# A nanobody against a halobacterial acyltransferase

An arginine on a loop of this acyltransferase from Halobacteria met all three CDRs of the starting nanobody, its flexible stem offering a surface for packing and its tip a positive charge. Nearby lay a run of valines and an exposed glutamate. Every structure and binding verdict here came from computation, not experiment.

Target sequence: MTHRNADDKDLDTPSRTGVFVAQTETEREDAFSIRRTVFVEEQDVAEELEWDEHDEPDADATHLVAYDDGTVVGAARVRAYDEETAKIERVVVAADRRESGWGRRIMTTAEQEAEEMGFSKVILNAQIRVQPFYESLGYEAFGDEFMDAEIPHISMRKRL

Starting nanobody: QVQLQESGGGLVQAGGSLRLSCAASERDFSEYSVGWFRQAPGREREFLAQILGGDDKTYYAESVKDRTTISRDNAKNTVYLEMNNLNADDTGIYFCAADNPFYSDGIYGYAYWGQGTQVTVSS

Predicted complex (target, then binder):
Amino acid sequence: MTHRNADDKDLDTPSRTGVFVAQTETEREDAFSIRRTVFVEEQDVAEELEWDEHDEPDADATHLVAYDDGTVVGAARVRAYDEETAKIERVVVAADRRESGWGRRIMTTAEQEAEEMGFSKVILNAQIRVQPFYESLGYEAFGDEFMDAEIPHISMRKRL
Amino acid sequence: QVQLQESGGGLVQAGGSLRLSCAASERDFSEYSVGWFRQAPGREREFLAQILGGDDKTYYAESVKDRTTISRDNAKNTVYLEMNNLNADDTGIYFCAADNPFYSDGIYGYAYWGQGTQVTVSS
């Protein structure tokens, strides 16, 4: 039995605060919008590299969207990696909300979703620079360091 | 709300060296990871070097690692980029960027960016 923050699009009054599974087209568009703002516009990731098959409507990816009093402030994507393992990707936080705890809130929800989907493990790729953040969440590095867009990265994993 | 200011840019002769400074408003800048990037006109921003907060481990882009040094002076709250044997391809705007890994949101890309300093290499 899964538990999620309830979303009712017809309750159009209180602005929401929290991290939610994107269940409506509007919520999905909000998640994609903040990813574009951060990765494409701010970080200069090429548009064609940001979007992939896991963003298509019939893909088995779960999109998360974060709201602060109704304002879109973050997103993430959770998908199957293998039978036991989910992969968390595309974690973003709006520039004006960074270092205020939103990344931790997004990761907590993403891990809960992965567990509810039946996965016992999570993997992700982290820039070396932010490895301590993921270690504080219980992730451990594995494998060799590698360069992606000439920035050092490491794969990390956590048992749920 | 960390404010970063680059300095040390300007005109440099080919074969020469540059030393750029990244000064921060935040008192405990030694806890911040700092990266240097550059952008030539009409090109994508390019990573050059980074120094990690806490342990000062350094990483360099392969294309420049044989002639580039990143370092930190905690007493001056400043991170430096030195690059030797400059050529015309090194012309561009150089940016420093920073974040604190323990308060970061685990995102790609640095949280704070300076406005950049122009380096022009003449032949």

Numbering is sequential along each chain rather than by an antibody scheme. The arginine, target R129, formed a salt bridge with binder D99 and packed against binder S33, L52 and Y110. CDR3 also reached target V91–V93, E99 and P132. All mutations were in the binder, and each trial was compared with the incumbent, the best design up to that point.

## CDR3 and its neighboring loops

Trial 1, F102T/Y108D/A111R, was strongly disfavored by the calculation. Binder F102 had rested on target P132 and binder Y108 on target F39 and Q127, while binder A111 grazed target R98. The variant could not be placed reliably. Losing aromatic surface or bringing two arginines together might have been responsible, but the combined change could not distinguish them.

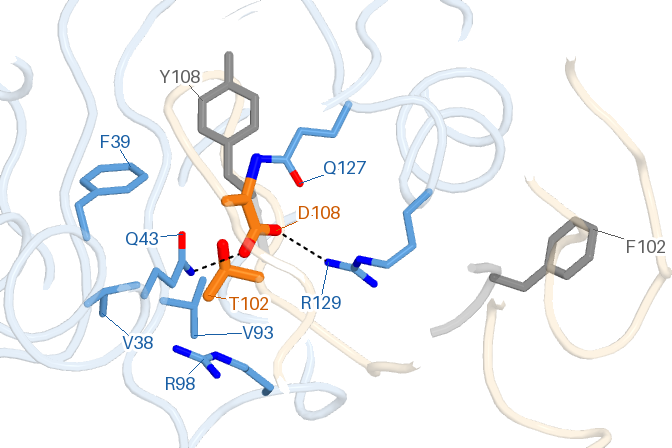
Y108D and F102T are shown with target F39, Q127 and R129, with old side chains gray, new ones orange and target residues blue. Only one of the repeated predictions is pictured each time, with dashes for its possible hydrogen bonds; the text counts only contacts that most of the models share.

In trial 2, Y103R/S104G/D105I was predicted to bind worse, and its pose was uncertain. Binder Y103 and S104 had touched the target only lightly, but binder D105 had hydrogen-bonded to the backbone of target E99, W102 and G103. A carboxylate suits backbone NH groups, whereas isoleucine's side chain cannot accept a hydrogen bond, making D105I the likeliest cause.

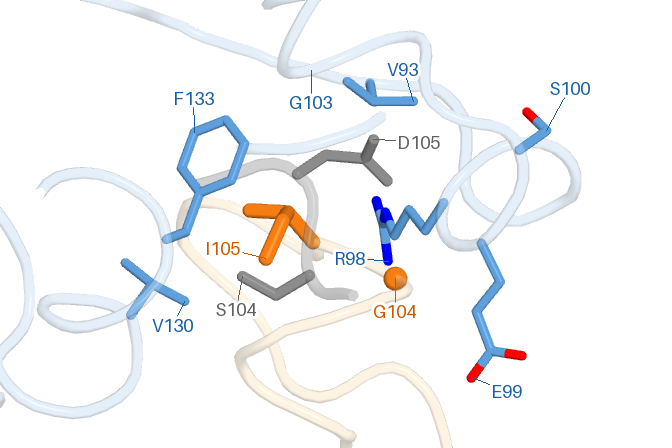
D105I and S104G are shown with target V93, E99, G103 and F133.

Trial 3, Y32M in CDR1, was neutral by the score. The tyrosine had only brushed target E99, and methionine found no lasting partner. Binder Y108 gained backbone hydrogen bonds to target Q127 and R129, but the starting design remained the incumbent.

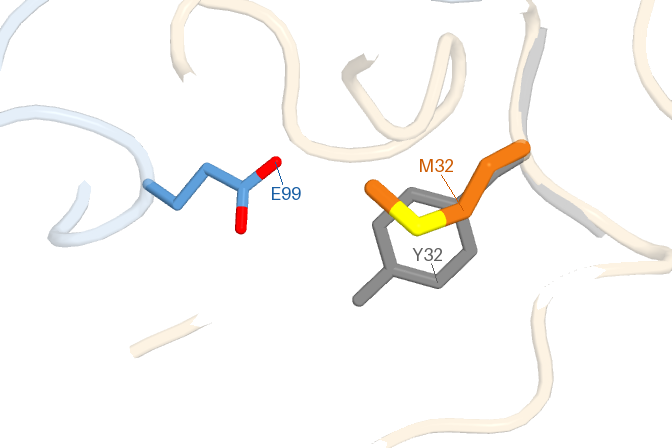
Y32M is shown with target E99.

The predicted effect of S33N/G53A/Y108D in trial 4 was large and positive, and all three mutations were carried forward. Binder N33 kept serine's packing on target R129 and, with its longer amide side chain, added a hydrogen bond to that residue's backbone. Binder A53, like the glycine, made no steady contact.

Binder D108 gave up the ring's packing on target F39 but hydrogen-bonded to target Q127 and, through its backbone, to R129. Binder P101 also gained a backbone bond with target F133. No single mutation could be credited, although Y108D, also present in trial 1, was evidently acceptable in this company.

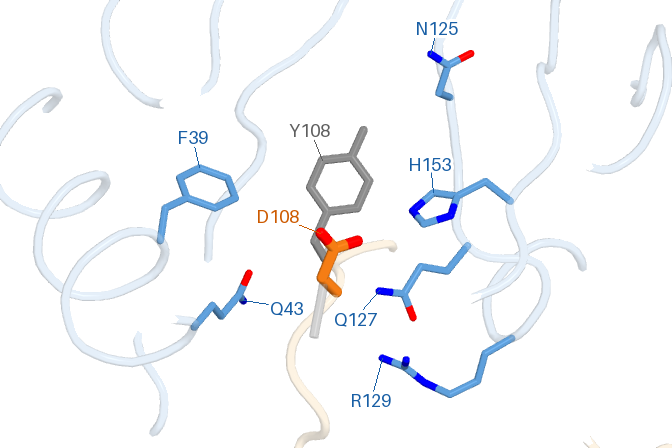
Y108D is shown with target F39, Q127 and R129.

## The flanks of CDR3 and the CDR2 edge

Trial 5 introduced G106N/A111D/Y112F, which was superior by the score and became the incumbent. Binder G106 had made a backbone hydrogen bond to target Y134; asparagine instead lay loosely near target V38, Q43 and V92. Binder position 111 moved from target E99 to R98, where the aspartate packed and made a backbone hydrogen bond, plausibly helped by the opposite charges. Binder F112 lost the hydroxyl's bond to target E99 but packed on both R98 and E99.

The whole pose shifted, giving target E99 a salt bridge with binder R27 and a hydrogen bond with binder Y32. The gain may have come from this reseating as much as from any one side chain.

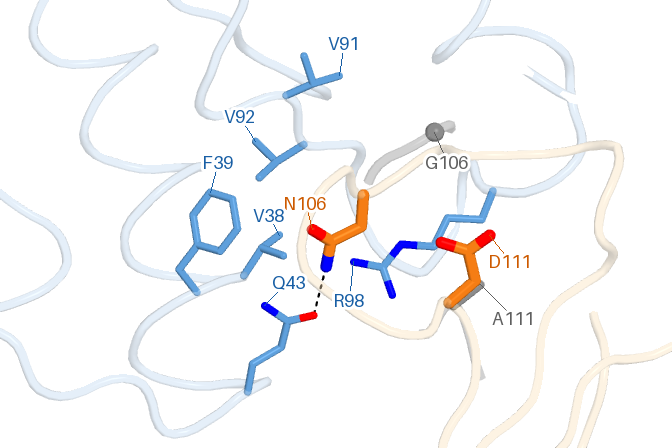
G106N and A111D are shown with target Q43, V92 and R98, the old binder laid onto the new pose.

For trial 6, Y59K/D111T/F112Y, the calculation predicted much worse binding and settled on no dependable pose. Binder Y59 had packed on target P152, a natural pairing of rings that lysine would imitate poorly. The other mutations removed a negative charge beside target R98 and restored the hydroxyl at binder position 112, so blame could not be assigned.

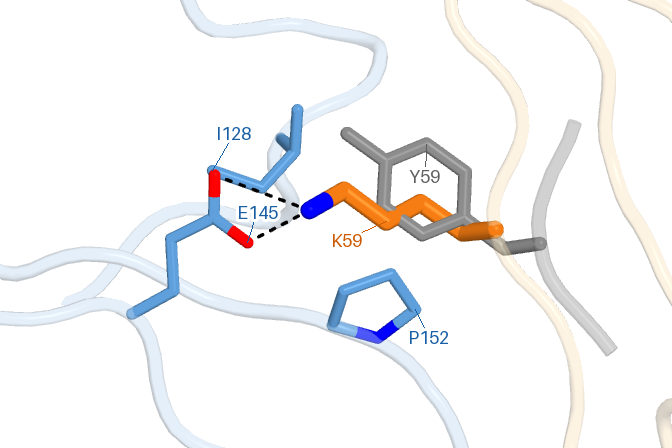
Y59K is shown with target I128, E145 and P152.

I107P, in trial 7, was expected to reduce affinity. Binder I107 had packed on target R90 and V91 and shared a backbone hydrogen bond with V91. Proline retained only the packing on V91. It has no backbone NH and bends the chain, which probably explained the lost bond.

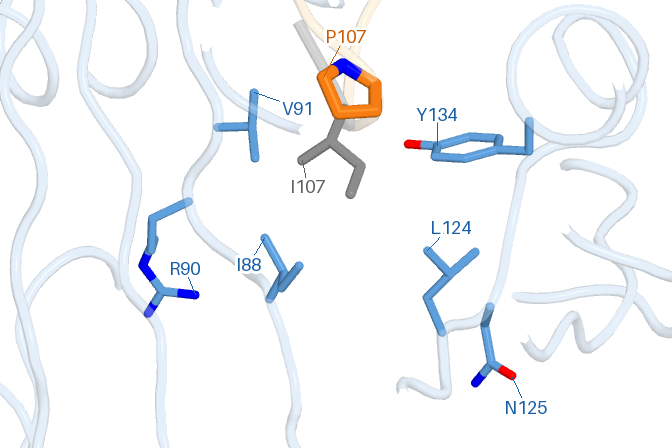
I107P is shown with target R90, V91 and Y134.

Trial 8 made the single mutation D99G, and the predicted effect was sharply negative. Binder D99 had packed against target R129 and formed a salt bridge with it; with glycine, no convincing complex emerged. The charge pair appeared to be an anchor, although glycine may also have loosened the base of CDR3.

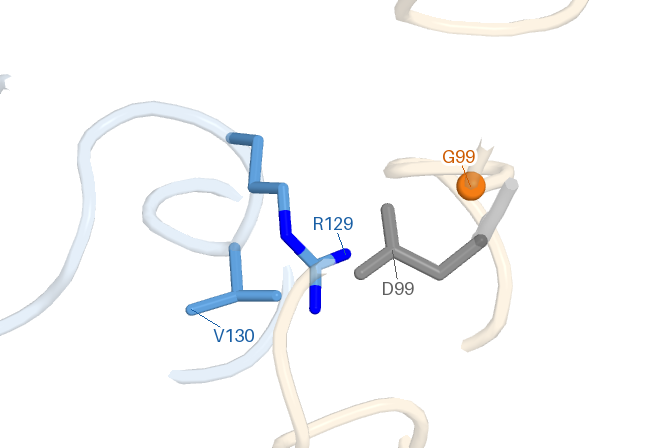
D99G is shown with target R129 and V130.

## The rim at target E99 and P132

In trial 9, R27H/F102M/Y103L left predicted binding essentially unchanged and was not adopted. Binder H27 lost the salt bridge to target E99, while binder M102 and L103 preserved the packing on target P132 and E99, respectively. Binder Y110 and W113 gained contacts with target Q43, and binder S104 lost those with target Y134. Nonaromatic side chains could apparently serve here, though gains and losses may have canceled.

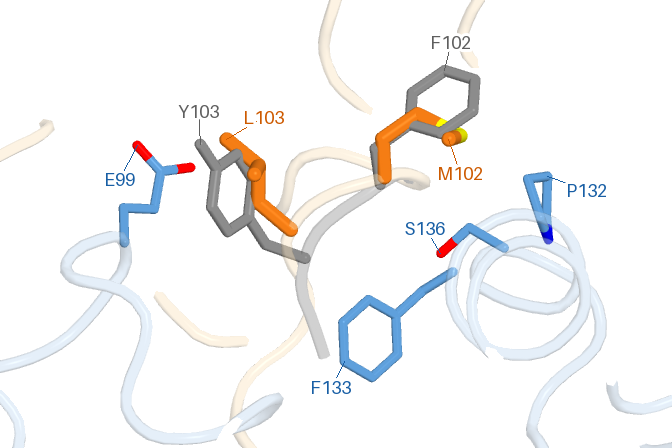
F102M and Y103L are shown with target E99, P132 and F133.

Trial 10 tested F102T alone, and it was inferior by the score. Where phenylalanine had packed on target P132, threonine merely skimmed target R104, P132 and F133. Together with the methionine result, this suggested a need for nonpolar reach. The mutation may also have contributed to the loss in trial 1.

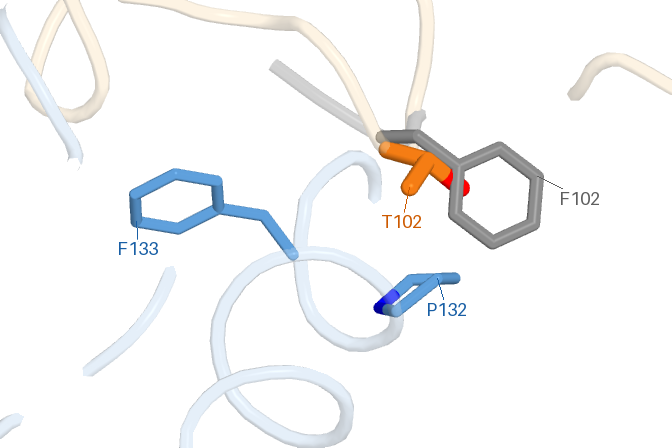
F102T is shown with target P132 and F133.

The calculation favored Y103K in trial 11, making it the new incumbent. Lysine packed on target E99 as tyrosine had. The changes around target Q43 and Y134 seen in the neutral trial 9 recurred, so they were unlikely to explain the gain. Attraction to the glutamate was plausible, although no salt bridge was modeled. The similarly charged arginine of trial 2 had been confounded by its companion mutations.

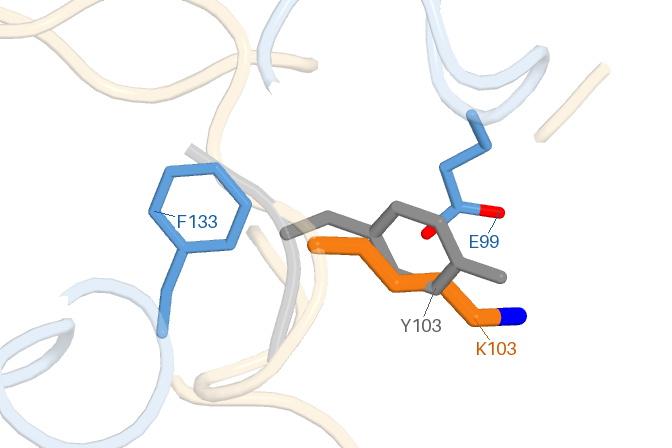
Y103K is shown with target E99 and F133.

## CDR3 between target R129 and F133

Y32K/P101F/Y110Q, in trial 12, was far inferior by the score, with no trustworthy docking. Binder Y32 had hydrogen-bonded to target E99, and binder Y110 had packed on target R129. Binder P101 had lain against target P132 and shared a backbone bond with F133. Removing two aromatic rings and a loop-stiffening proline together could have undermined both packing and shape.

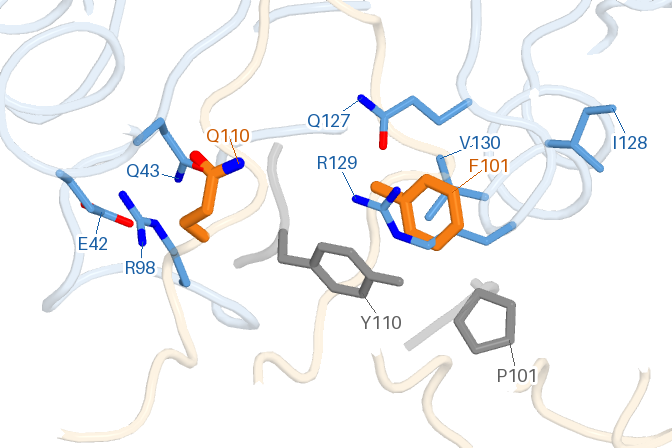
P101F and Y110Q are shown with target Q43, R129 and V130, the variant laid onto the earlier design's pose.

Trial 13, F102W/S104F/D105Y, was expected to reduce affinity greatly. Binder F102 had packed on target P132, binder S104 had nestled against target V130 and F133, and binder D105 had bonded to the backbone of target V93, E99 and G103. The variant's placement was doubtful, perhaps because the larger rings crowded the site while the carboxylate was lost.

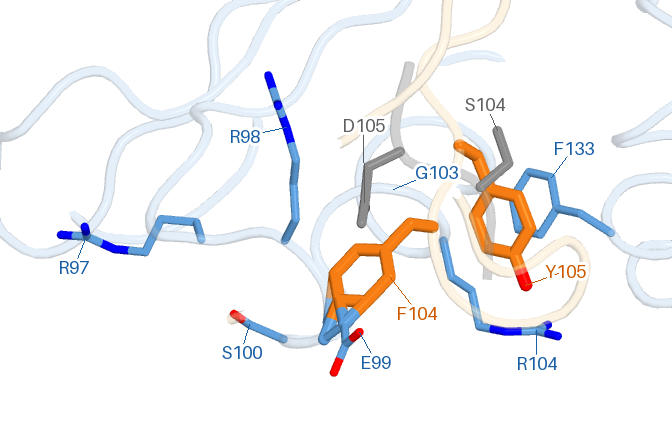
D105Y and S104F are shown with target R98, E99, G103 and F133.

In trial 14, D105P/Y110F/F112M was heavily disfavored by the calculation, which left the binding mode unresolved. The mutations at binder positions 110 and 112 retained nonpolar surface that might have packed on target R129 and R98. Proline removed both the carboxylate and the backbone NH at binder position 105, so it was the chief suspect.

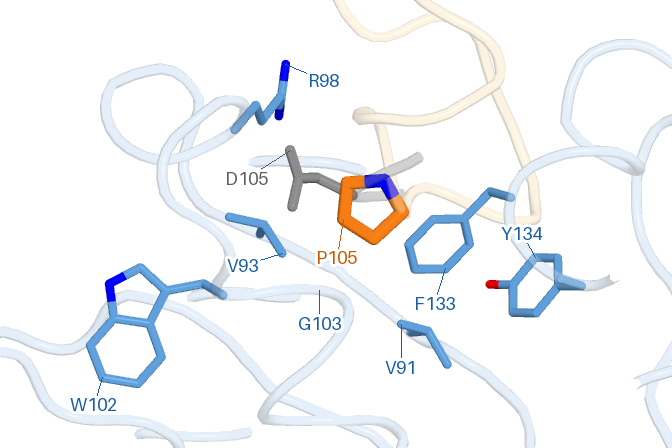
D105P is shown with target V93, R98 and G103.

Trial 15 combined Y59N/P101D/S104G and was predicted to bind far worse. These binder positions had packed on target P152, P132 and V130/F133, respectively. No clear pose remained. The replacements offered less nonpolar surface and probably a floppier CDR3, but their effects could not be separated.

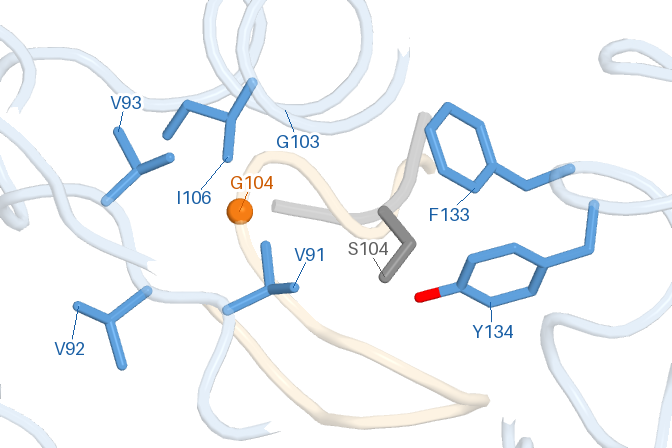
S104G is shown with target V93, G103 and F133, the variant laid onto the earlier design's pose.

## The CDR3 tip at target V93

N106Y had a large negative predicted effect in trial 16. In the incumbent, binder N106 had hydrogen-bonded to the backbone of target V93. Tyrosine instead packed on target V38, V92, V93 and R98 and bonded to Q43. Binder D105 found other backbone partners but lost its bond with target V93, and binder S104 lost its packing on target V130 and F133. The ring seemed to win its contacts by displacing its neighbors, in a space that had accommodated glycine and asparagine.

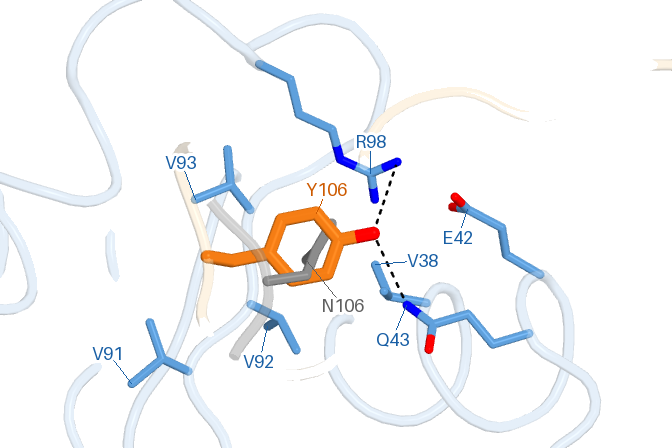
N106Y is shown with target V38, Q43, V92 and V93.

With D99E/D105A/Y110Q in trial 17, the predicted effect was strongly negative and the modeled complex unreliable. Glutamate kept the charge that had paired with target R129 but changed its reach, and glutamine removed the ring packed on that same arginine. Alanine could not supply the side-chain hydrogen bonds of binder D105. Any of these could have contributed.

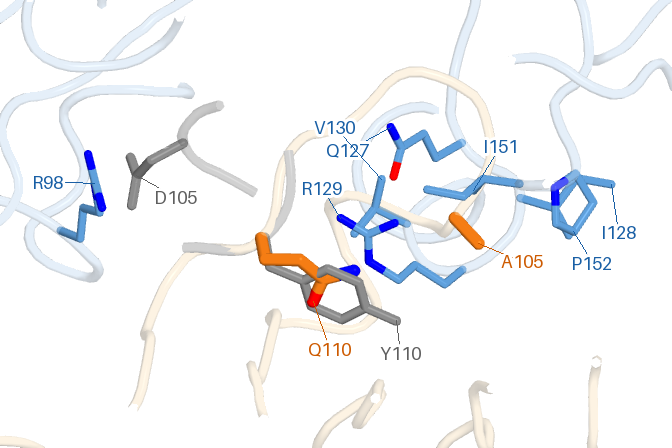
D105A and Y110Q are shown with target R98, Q127 and R129, the variant laid onto the earlier design's pose.

Trial 18, S104K/D105T/F112Y, was markedly inferior by the score. Binder K104 still packed on target V130 and F133 but put a positive charge close to target R129. Binder T105 kept a hydrogen bond to the backbone of target E99 while losing those to V93 and G103. Binder Y112 bonded to target E99 but no longer packed on R98. Repulsion and a thinner bonding network probably acted together.

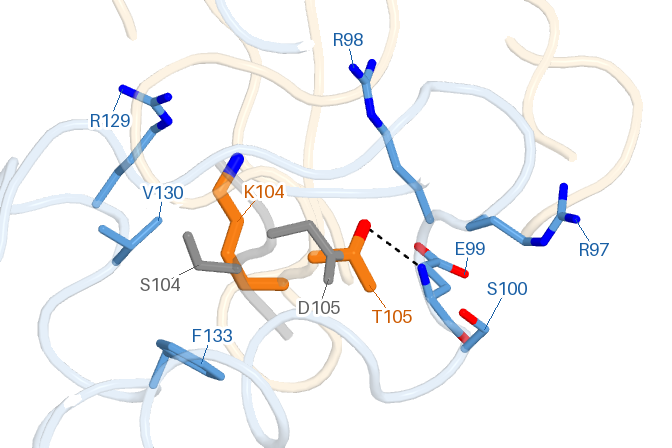
D105T and S104K are shown with target R98, E99, R129 and F133.

## The whole interface

The best design was that of trial 11, carrying S33N/G53A/Y103K/G106N/Y108D/A111D/Y112F. It was predicted to bind far better than the starting nanobody, and its interface was modeled with confidence.

Final nanobody: QVQLQESGGGLVQAGGSLRLSCAASERDFSEYNVGWFRQAPGREREFLAQILAGDDKTYYAESVKDRTTISRDNAKNTVYLEMNNLNADDTGIYFCAADNPFKSDNIDGYDFWGQGTQVTVSS

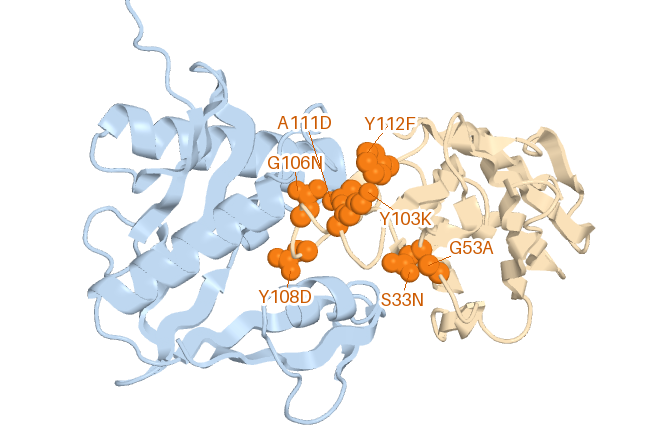
The final complex is shown with the target pale blue, the binder pale orange and the side chains that differ from the start as orange spheres.

The predictions favored a binder that surrounded target R129, with aspartate at binder position 99 supplying the countercharge and N33, L52 and Y110 providing packing. They also favored a CDR3 tip that bonded to the target's backbone: aspartate at 105, a compact residue such as asparagine at 106, and a hydrophobic residue with a backbone NH at 107. Every variant lacking binder D105 fared worse, though each carried other mutations.

At the rim, the calculation preferred a large nonpolar side chain at binder position 102 against target P132, and lysine at 103 beside target E99. Binder D108 near target Q127, and D111 and F112 against target R98, were supported only as parts of combinations.

The clearest things to avoid, by these predictions, were glycine at binder position 99, threonine at 102, a bulky ring at 106 and proline at 107, with weaker evidence against a positive charge at 104. Added bulk was not favored when it cost the loop its close fit to the target's backbone.